# Swap by swap: fitting a minibinder to a DUF3343 domain

The target is a DUF3343 domain-containing protein from Eubacteriales, and the binder is a 67-residue minibinder. Every complex here is a computed model, and every verdict on binding is read from such models and how confident their interfaces look; nothing was measured.

Target sequence: MIRDHYGLAAFRSRQQAIYFANQLQRAGVRASTVNTPREVSLGCGISVRFDPGQMAKAQSLLRRTNPTTLIGLYDATRDERSVALKRVSTSSF

Starting design: MLAKVTVSGYDITIDVNDDNEFVLRIQPTEEFAKTDGPQFMKRHIFDTLEEALAKLKKAEKALKALQ

In the starting model, the binder lays its strand 4 antiparallel to the target strand that runs from R81 to R87. Binder M41, R43 and I45 share backbone-to-backbone H-bonds with target L85, V83 and R81. Next to this pairing, the binder's loop residues T35, G37 and Q39, along with A33 at the end of a helix, make backbone H-bonds to target R87.

Charge matters too. Target E39 is an acid among many arginines. Binder R43 forms a salt bridge with it, and the side chain of binder Q27 H-bonds to its backbone. Binder E21 and D47 form salt bridges with target R81. Binder R25 sits near target R38, two positive charges close together.

Each candidate below is a swap made on the best design so far.

## 1. R43D

How does R43D affect this binder compared with the best design so far? R43 sits mid-strand, packing against target E39 and V83 and forming a salt bridge with E39, though it also lies near the like-charged R78.

It probably underperforms, and the starting design stays the reference. D43 keeps the backbone pairing with V83, but its negative charge now faces the negative E39. Q27's H-bond to E39 and M41's packing on Y74 also disappear. The likely reason is charge: attraction has become repulsion.

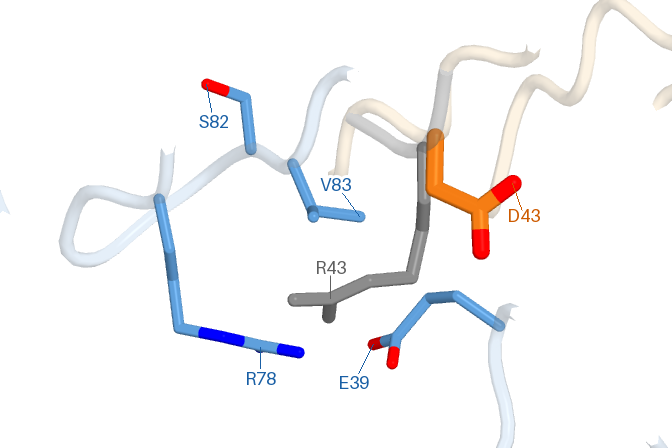
Close-up of R43D, with the old side chain in gray, the new one in orange and target residues E39, R78, S82 and V83 in blue. The close-ups each come from a single predicted structure, whose polar contacts are dashed; the text goes by what most predictions agree on, which may be fewer bonds.

## 2. D36E

Is the D36E candidate worse at binding the target than the best design so far? D36 lies in the binder's loop before strand 4 and only grazes target R87, S89 and S91.

Yes, it is predicted to be much worse, so D36 stays. E36 gains a backbone H-bond to R87, and P38 gains one to Y74, but A33 and T35 both lose theirs to R87. The charge is unchanged, so the extra length of glutamate is the likelier culprit, perhaps by shifting the loop.

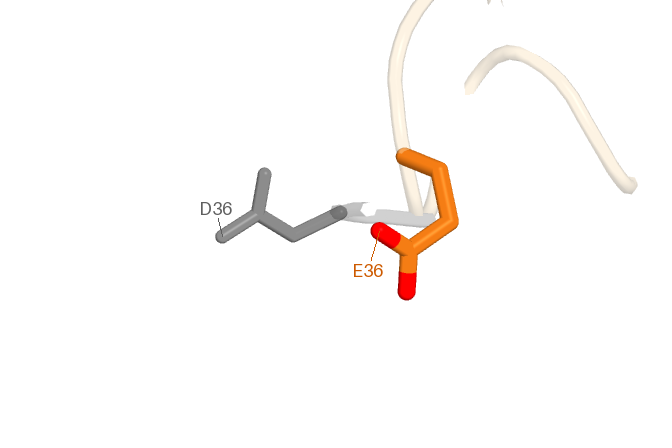
Close-up of D36E, with the old binder laid onto the new pose; no target residue is close enough to be drawn.

## 3. T35D

What does T35D do to the strength of the complex? T35 is in the same loop, and its backbone, not its side chain, H-bonds to target R87.

It weakens the complex severely, by prediction, and T35 is kept. The model no longer settles on a trustworthy arrangement, so there are no new contacts to interpret. An acid near the positive R87 might have looked helpful, so simple charge pairing does not account for the loss.

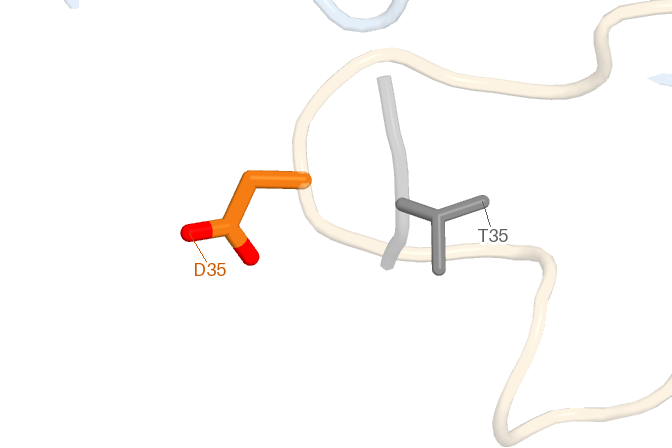
Close-up of T35D, with the variant laid onto the earlier design's pose; no target residue is close enough to be drawn.

## 4. Q27I

What is the binding verdict on Q27I? Q27 is on strand 3, where its side chain H-bonds to the backbone of target E39.

Favorable: binding is predicted to be stronger, and Q27I is carried forward. I27 gives up that H-bond and packs against E39 instead. Around it, R25 now packs on E39 and forms a salt bridge with it, while R43 loses its own salt bridge but still packs there. A plausible reading is that a greasy side chain suits this spot, with R25 supplying the charge.

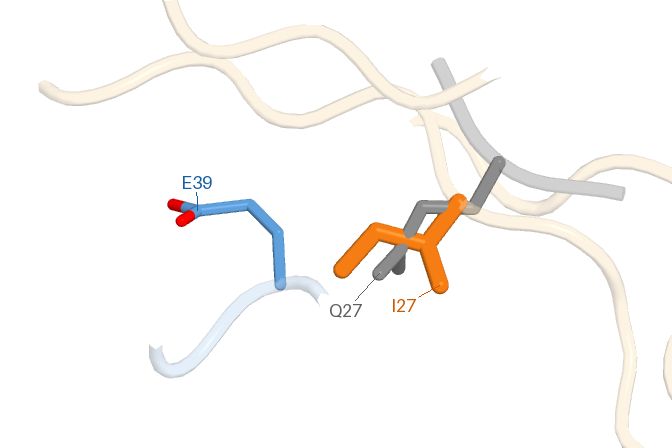
Close-up of Q27I, with target residue E39 drawn.

## 5. H44Y

How does H44Y change binding to the target? H44, on strand 4, makes only light contact with target R81 and S82.

It leaves predicted binding about as it was, so H44 stays. Y44 packs more definitely on S82, yet the verdict hardly moves. Perhaps a small serine offers a large aromatic ring too little to gain from.

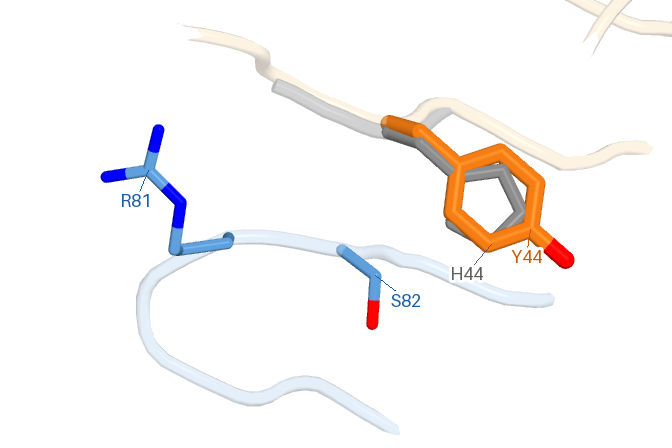
Close-up of H44Y, with target residues R81 and S82 drawn.

## 6. R43F

Is it true that R43F would leave binding to the target unaffected? In the best design so far, R43 packs on target E39, sits near the like-charged R78 and pairs through its backbone with V83.

No, binding is expected to drop, and R43 remains. F43 actually touches more of the target, packing on E39, V40, V83 and L85 with the backbone pairing intact. But the salt bridges from R25 to E39 and from E21 to R81 are gone. Greasy contact apparently does not make up for losing positive charge beside E39.

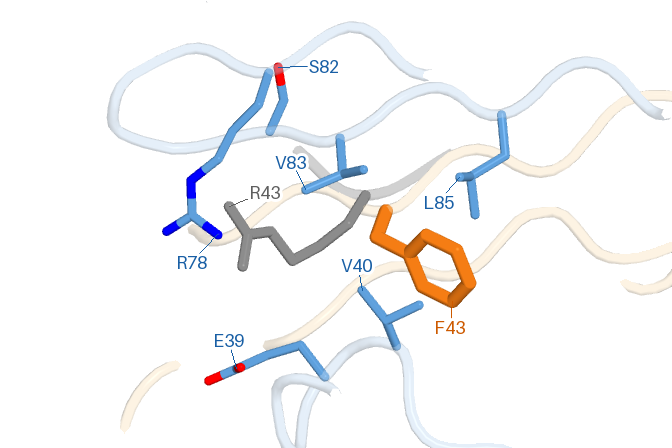
Close-up of R43F, with target residues E39, V40, R78, S82, V83 and L85 drawn.

## 7. R43E

How does R43E compare with the best design so far? The position is the same, and so are the contacts at stake: packing on target E39 and backbone pairing with V83.

It probably underperforms by a wide margin, so R43 stays again. E43 keeps both contacts but sets one acid against another. R25 loses its packing and salt bridge with E39, and I27 loses its packing there as well. As with R43D, repulsion from E39 is the likely cause.

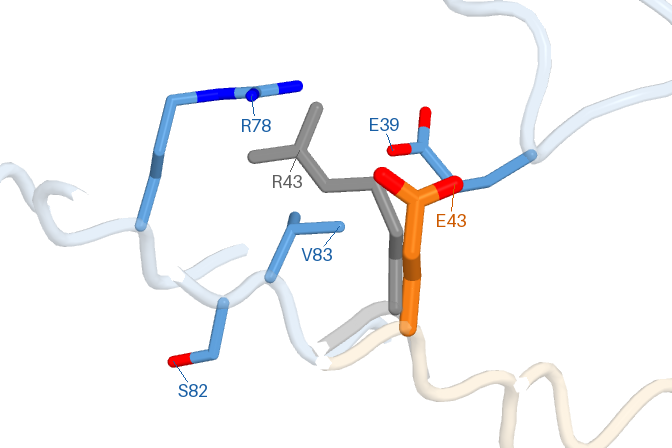
Close-up of R43E, with target residues E39, R78, S82 and V83 drawn.

## 8. I45P

Is the I45P candidate worse at binding the target than the best design so far? I45 is on strand 4, pairing backbone to backbone with target R81 and packing on it.

Yes, the prediction is much worse, and I45 is kept. P45 still packs on R81, but the backbone pairing is lost. So are the contacts of R25 and I27 with E39, while D36 picks up an H-bond to S89. Proline lacks the backbone hydrogen that other residues can use in strand pairing, which probably explains much of the damage.

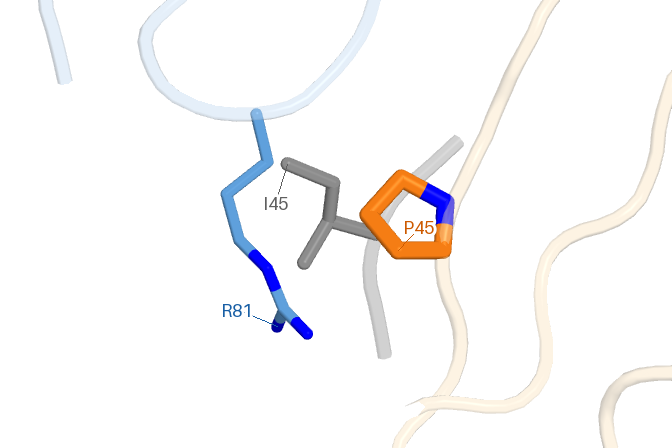
Close-up of I45P, with target residue R81 drawn.

## 9. R25F

What does R25F do to the strength of the complex? R25, on strand 3, packs on target E39 and forms a salt bridge with it, despite lying near the like-charged R38.

It weakens the complex, according to the model, so R25 stays. F25 still packs on E39 and is free of the crowding with R38, but the salt bridge is gone. The attraction to E39 seems to be worth more than the relief from R38.

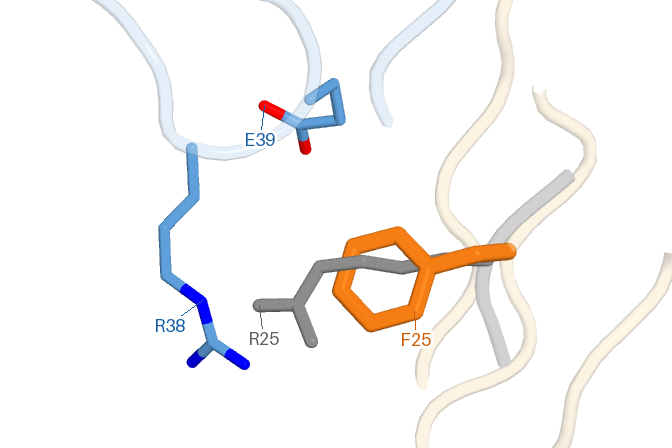
Close-up of R25F, with target residues R38 and E39 drawn.

## 10. A33V

What is the binding verdict on A33V? A33 belongs to helix 1, and its backbone H-bonds to target R87.

Unfavorable: binding is predicted to be far weaker, and A33 is retained. V33 merely brushes R87, its backbone H-bond gone. G37 also loses its H-bond to R87, and I27 its packing on E39. Valine is bulkier than alanine, so it may not fit where the backbone needs to come close.

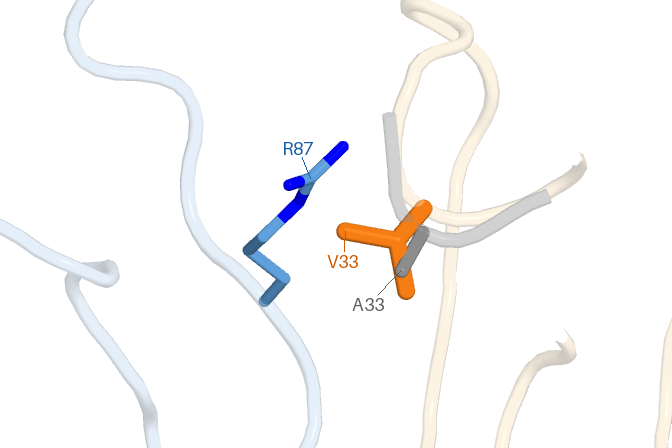
Close-up of A33V, with target residue R87 drawn.

## 11. M41I

How does M41I change binding to the target? M41, on strand 4, packs on target E39, V40, Y74 and L85, and pairs through its backbone with L85.

It boosts predicted binding, and M41I joins Q27I in the best design so far. I41 packs on the same four residues and keeps the same pairing. The contacts therefore do not explain the gain; they show only that isoleucine fills the role as well as methionine did.

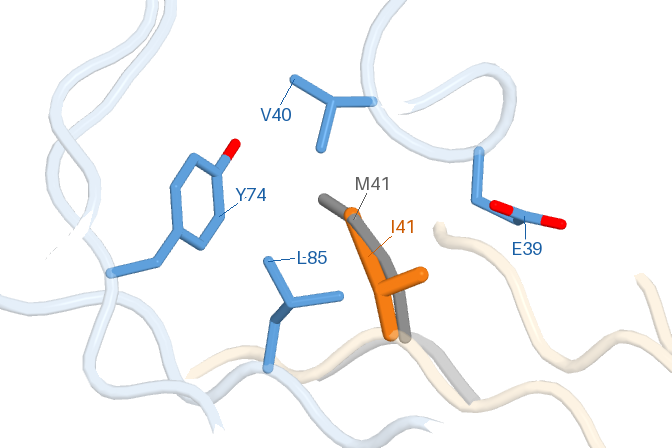
Close-up of M41I, with target residues E39, V40, Y74 and L85 drawn.

## 12. I27N

Is it true that I27N would leave binding to the target unaffected? I27 is the residue brought in by Q27I, and it packs on target E39.

No, binding is expected to drop sharply, and I27 stays. N27 hardly meets E39, and R25 loses its packing and salt bridge there. R43 regains a salt bridge with E39, and D36 gains an H-bond to S89, but neither rescues the prediction. Asparagine is smaller and polar, so it likely cannot replace isoleucine's greasy contact.

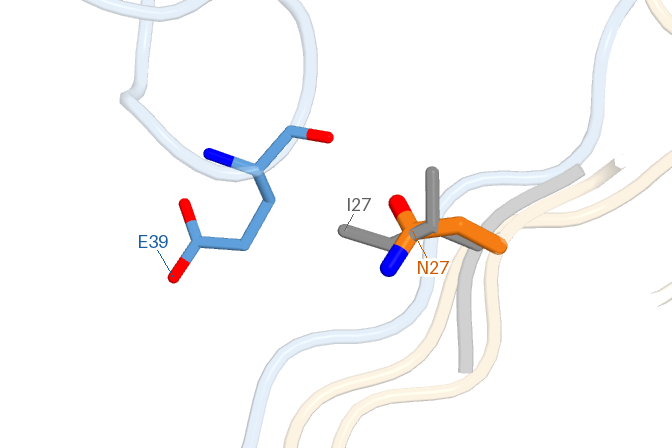
Close-up of I27N, with target residue E39 drawn.

## 13. S8G

How does S8G affect this binder compared with the best design so far? S8 is in a loop and has no lasting contact with the target.

It probably matches the reference, so S8 is kept. G8 makes no lasting contact either, leaving the interface little reason to respond.

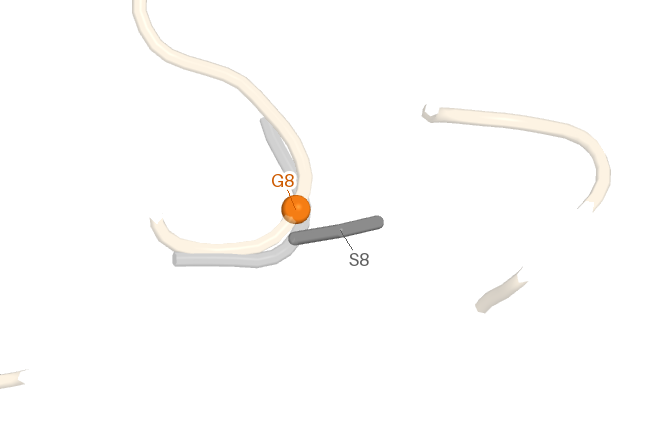
Close-up of S8G; no target residue is close enough to be drawn.

## 14. D11N

Is the D11N candidate worse at binding the target than the best design so far? D11, on strand 2, does not hold on to any target residue.

No, it is predicted to be about equivalent, and D11 stays. N11 removes a negative charge, but with no target partner at this position the change apparently counts for little.

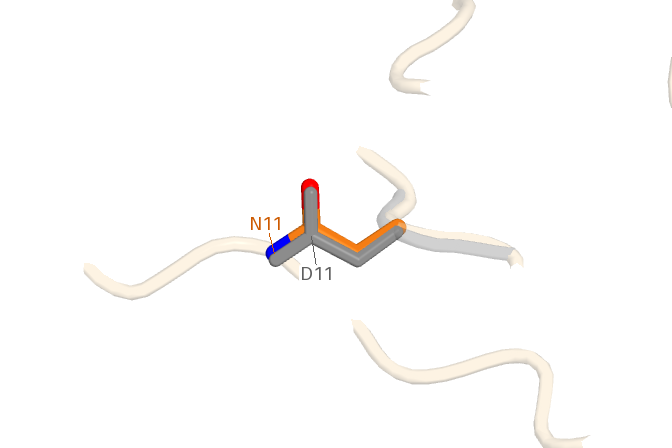
Close-up of D11N; no target residue is close enough to be drawn.

## 15. A59S

What does A59S do to the strength of the complex? A59 sits on helix 2, without a steady target contact.

Nothing notable, by prediction, and A59 remains. S59 adds a small polar group that finds no partner on the target.

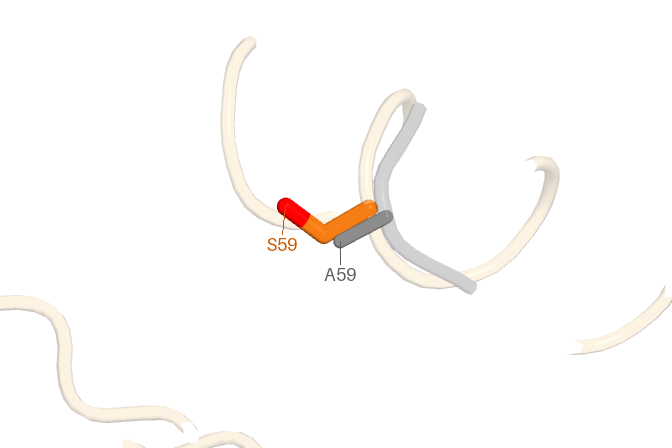
Close-up of A59S; no target residue is close enough to be drawn.

## 16. F46E

What is the binding verdict on F46E? F46 is on strand 4, next to the paired I45, but only skims target R81.

Unfavorable: binding is predicted to be far weaker, and F46 is kept. The model gives no dependable placement, so new contacts cannot be read. An acid near R81 could have been attractive, which suggests that the loss lies elsewhere. Perhaps the large greasy ring supports the binder's own fold.

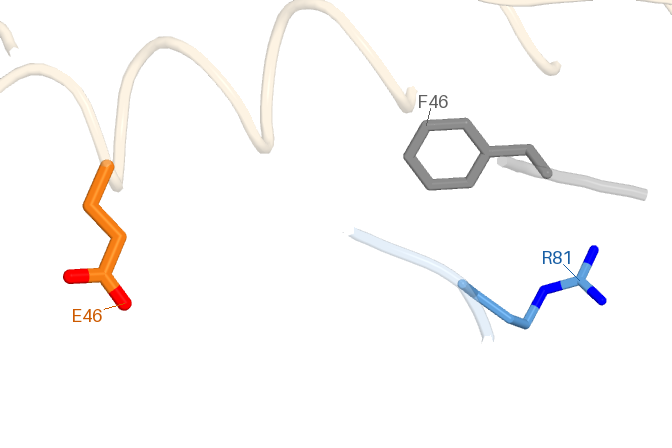
Close-up of F46E, with the variant laid onto the earlier design's pose and target residue R81 drawn.

## 17. L66M

How does L66M change binding to the target? L66 is near the end of helix 2, with no steady contact to the target.

It leaves predicted binding much as it is, so L66 stays. M66 is another greasy side chain, equally out of touch with the target.

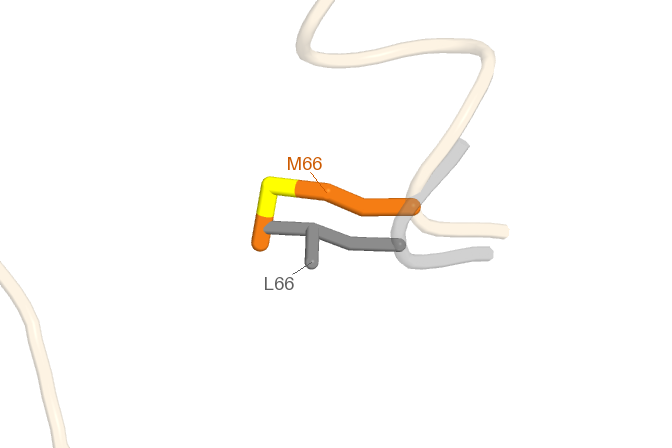
Close-up of L66M; no target residue is close enough to be drawn.

## The design that remains

The overall best is the starting design with two swaps, Q27I and M41I. Together they are predicted to bind far better than the start.

Final design: MLAKVTVSGYDITIDVNDDNEFVLRIIPTEEFAKTDGPQFIKRHIFDTLEEALAKLKKAEKALKALQ

In its model, R25 forms a salt bridge with target E39, I27 packs beside it, and I41, R43 and I45 keep the strand pairing with L85, V83 and R81. The backbones of A33, T35, G37 and Q39 still hold R87, and D47 keeps its salt bridge with R81.

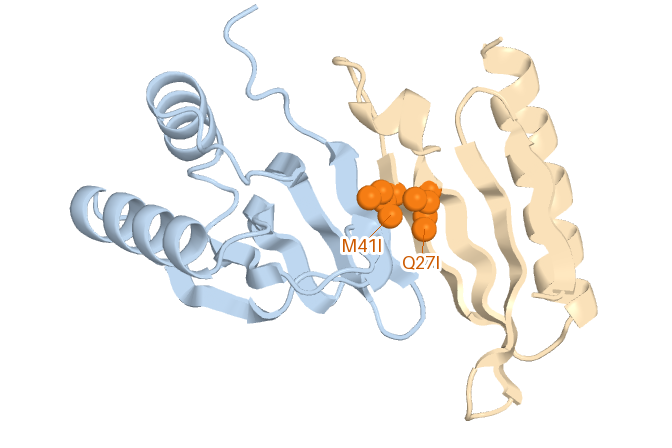
The whole final complex, with the target in pale blue, the binder in pale orange and the side chains that differ from the start as orange spheres.

## What this target wants from a binder

The predictions favor a binder strand paired with target residues R81 to R87. Position 45 should keep a residue that can pair through its backbone, which argues against proline. At 41, a greasy side chain suits the patch of E39, V40, Y74 and L85; isoleucine is preferred to methionine, for reasons the contacts do not reveal.

Around target E39, the predictions favor positive charge at 25 and 43. Phenylalanine loses ground at both, and acids at 43 fare poorly too. Position 27 favors isoleucine over glutamine, and asparagine does badly there.

Near target R87, the advice is to leave the backbone contacts undisturbed: small alanine at 33, threonine at 35 and aspartate at 36 each beat the one alternative tried. F46 also looks worth keeping, despite its slight contact with the target.

Position 44 accepts histidine or tyrosine about equally. The swaps tried at 8, 11, 59 and 66, all away from the interface, barely matter to predicted binding, so effort is better spent on the paired strand and the surroundings of E39 and R87.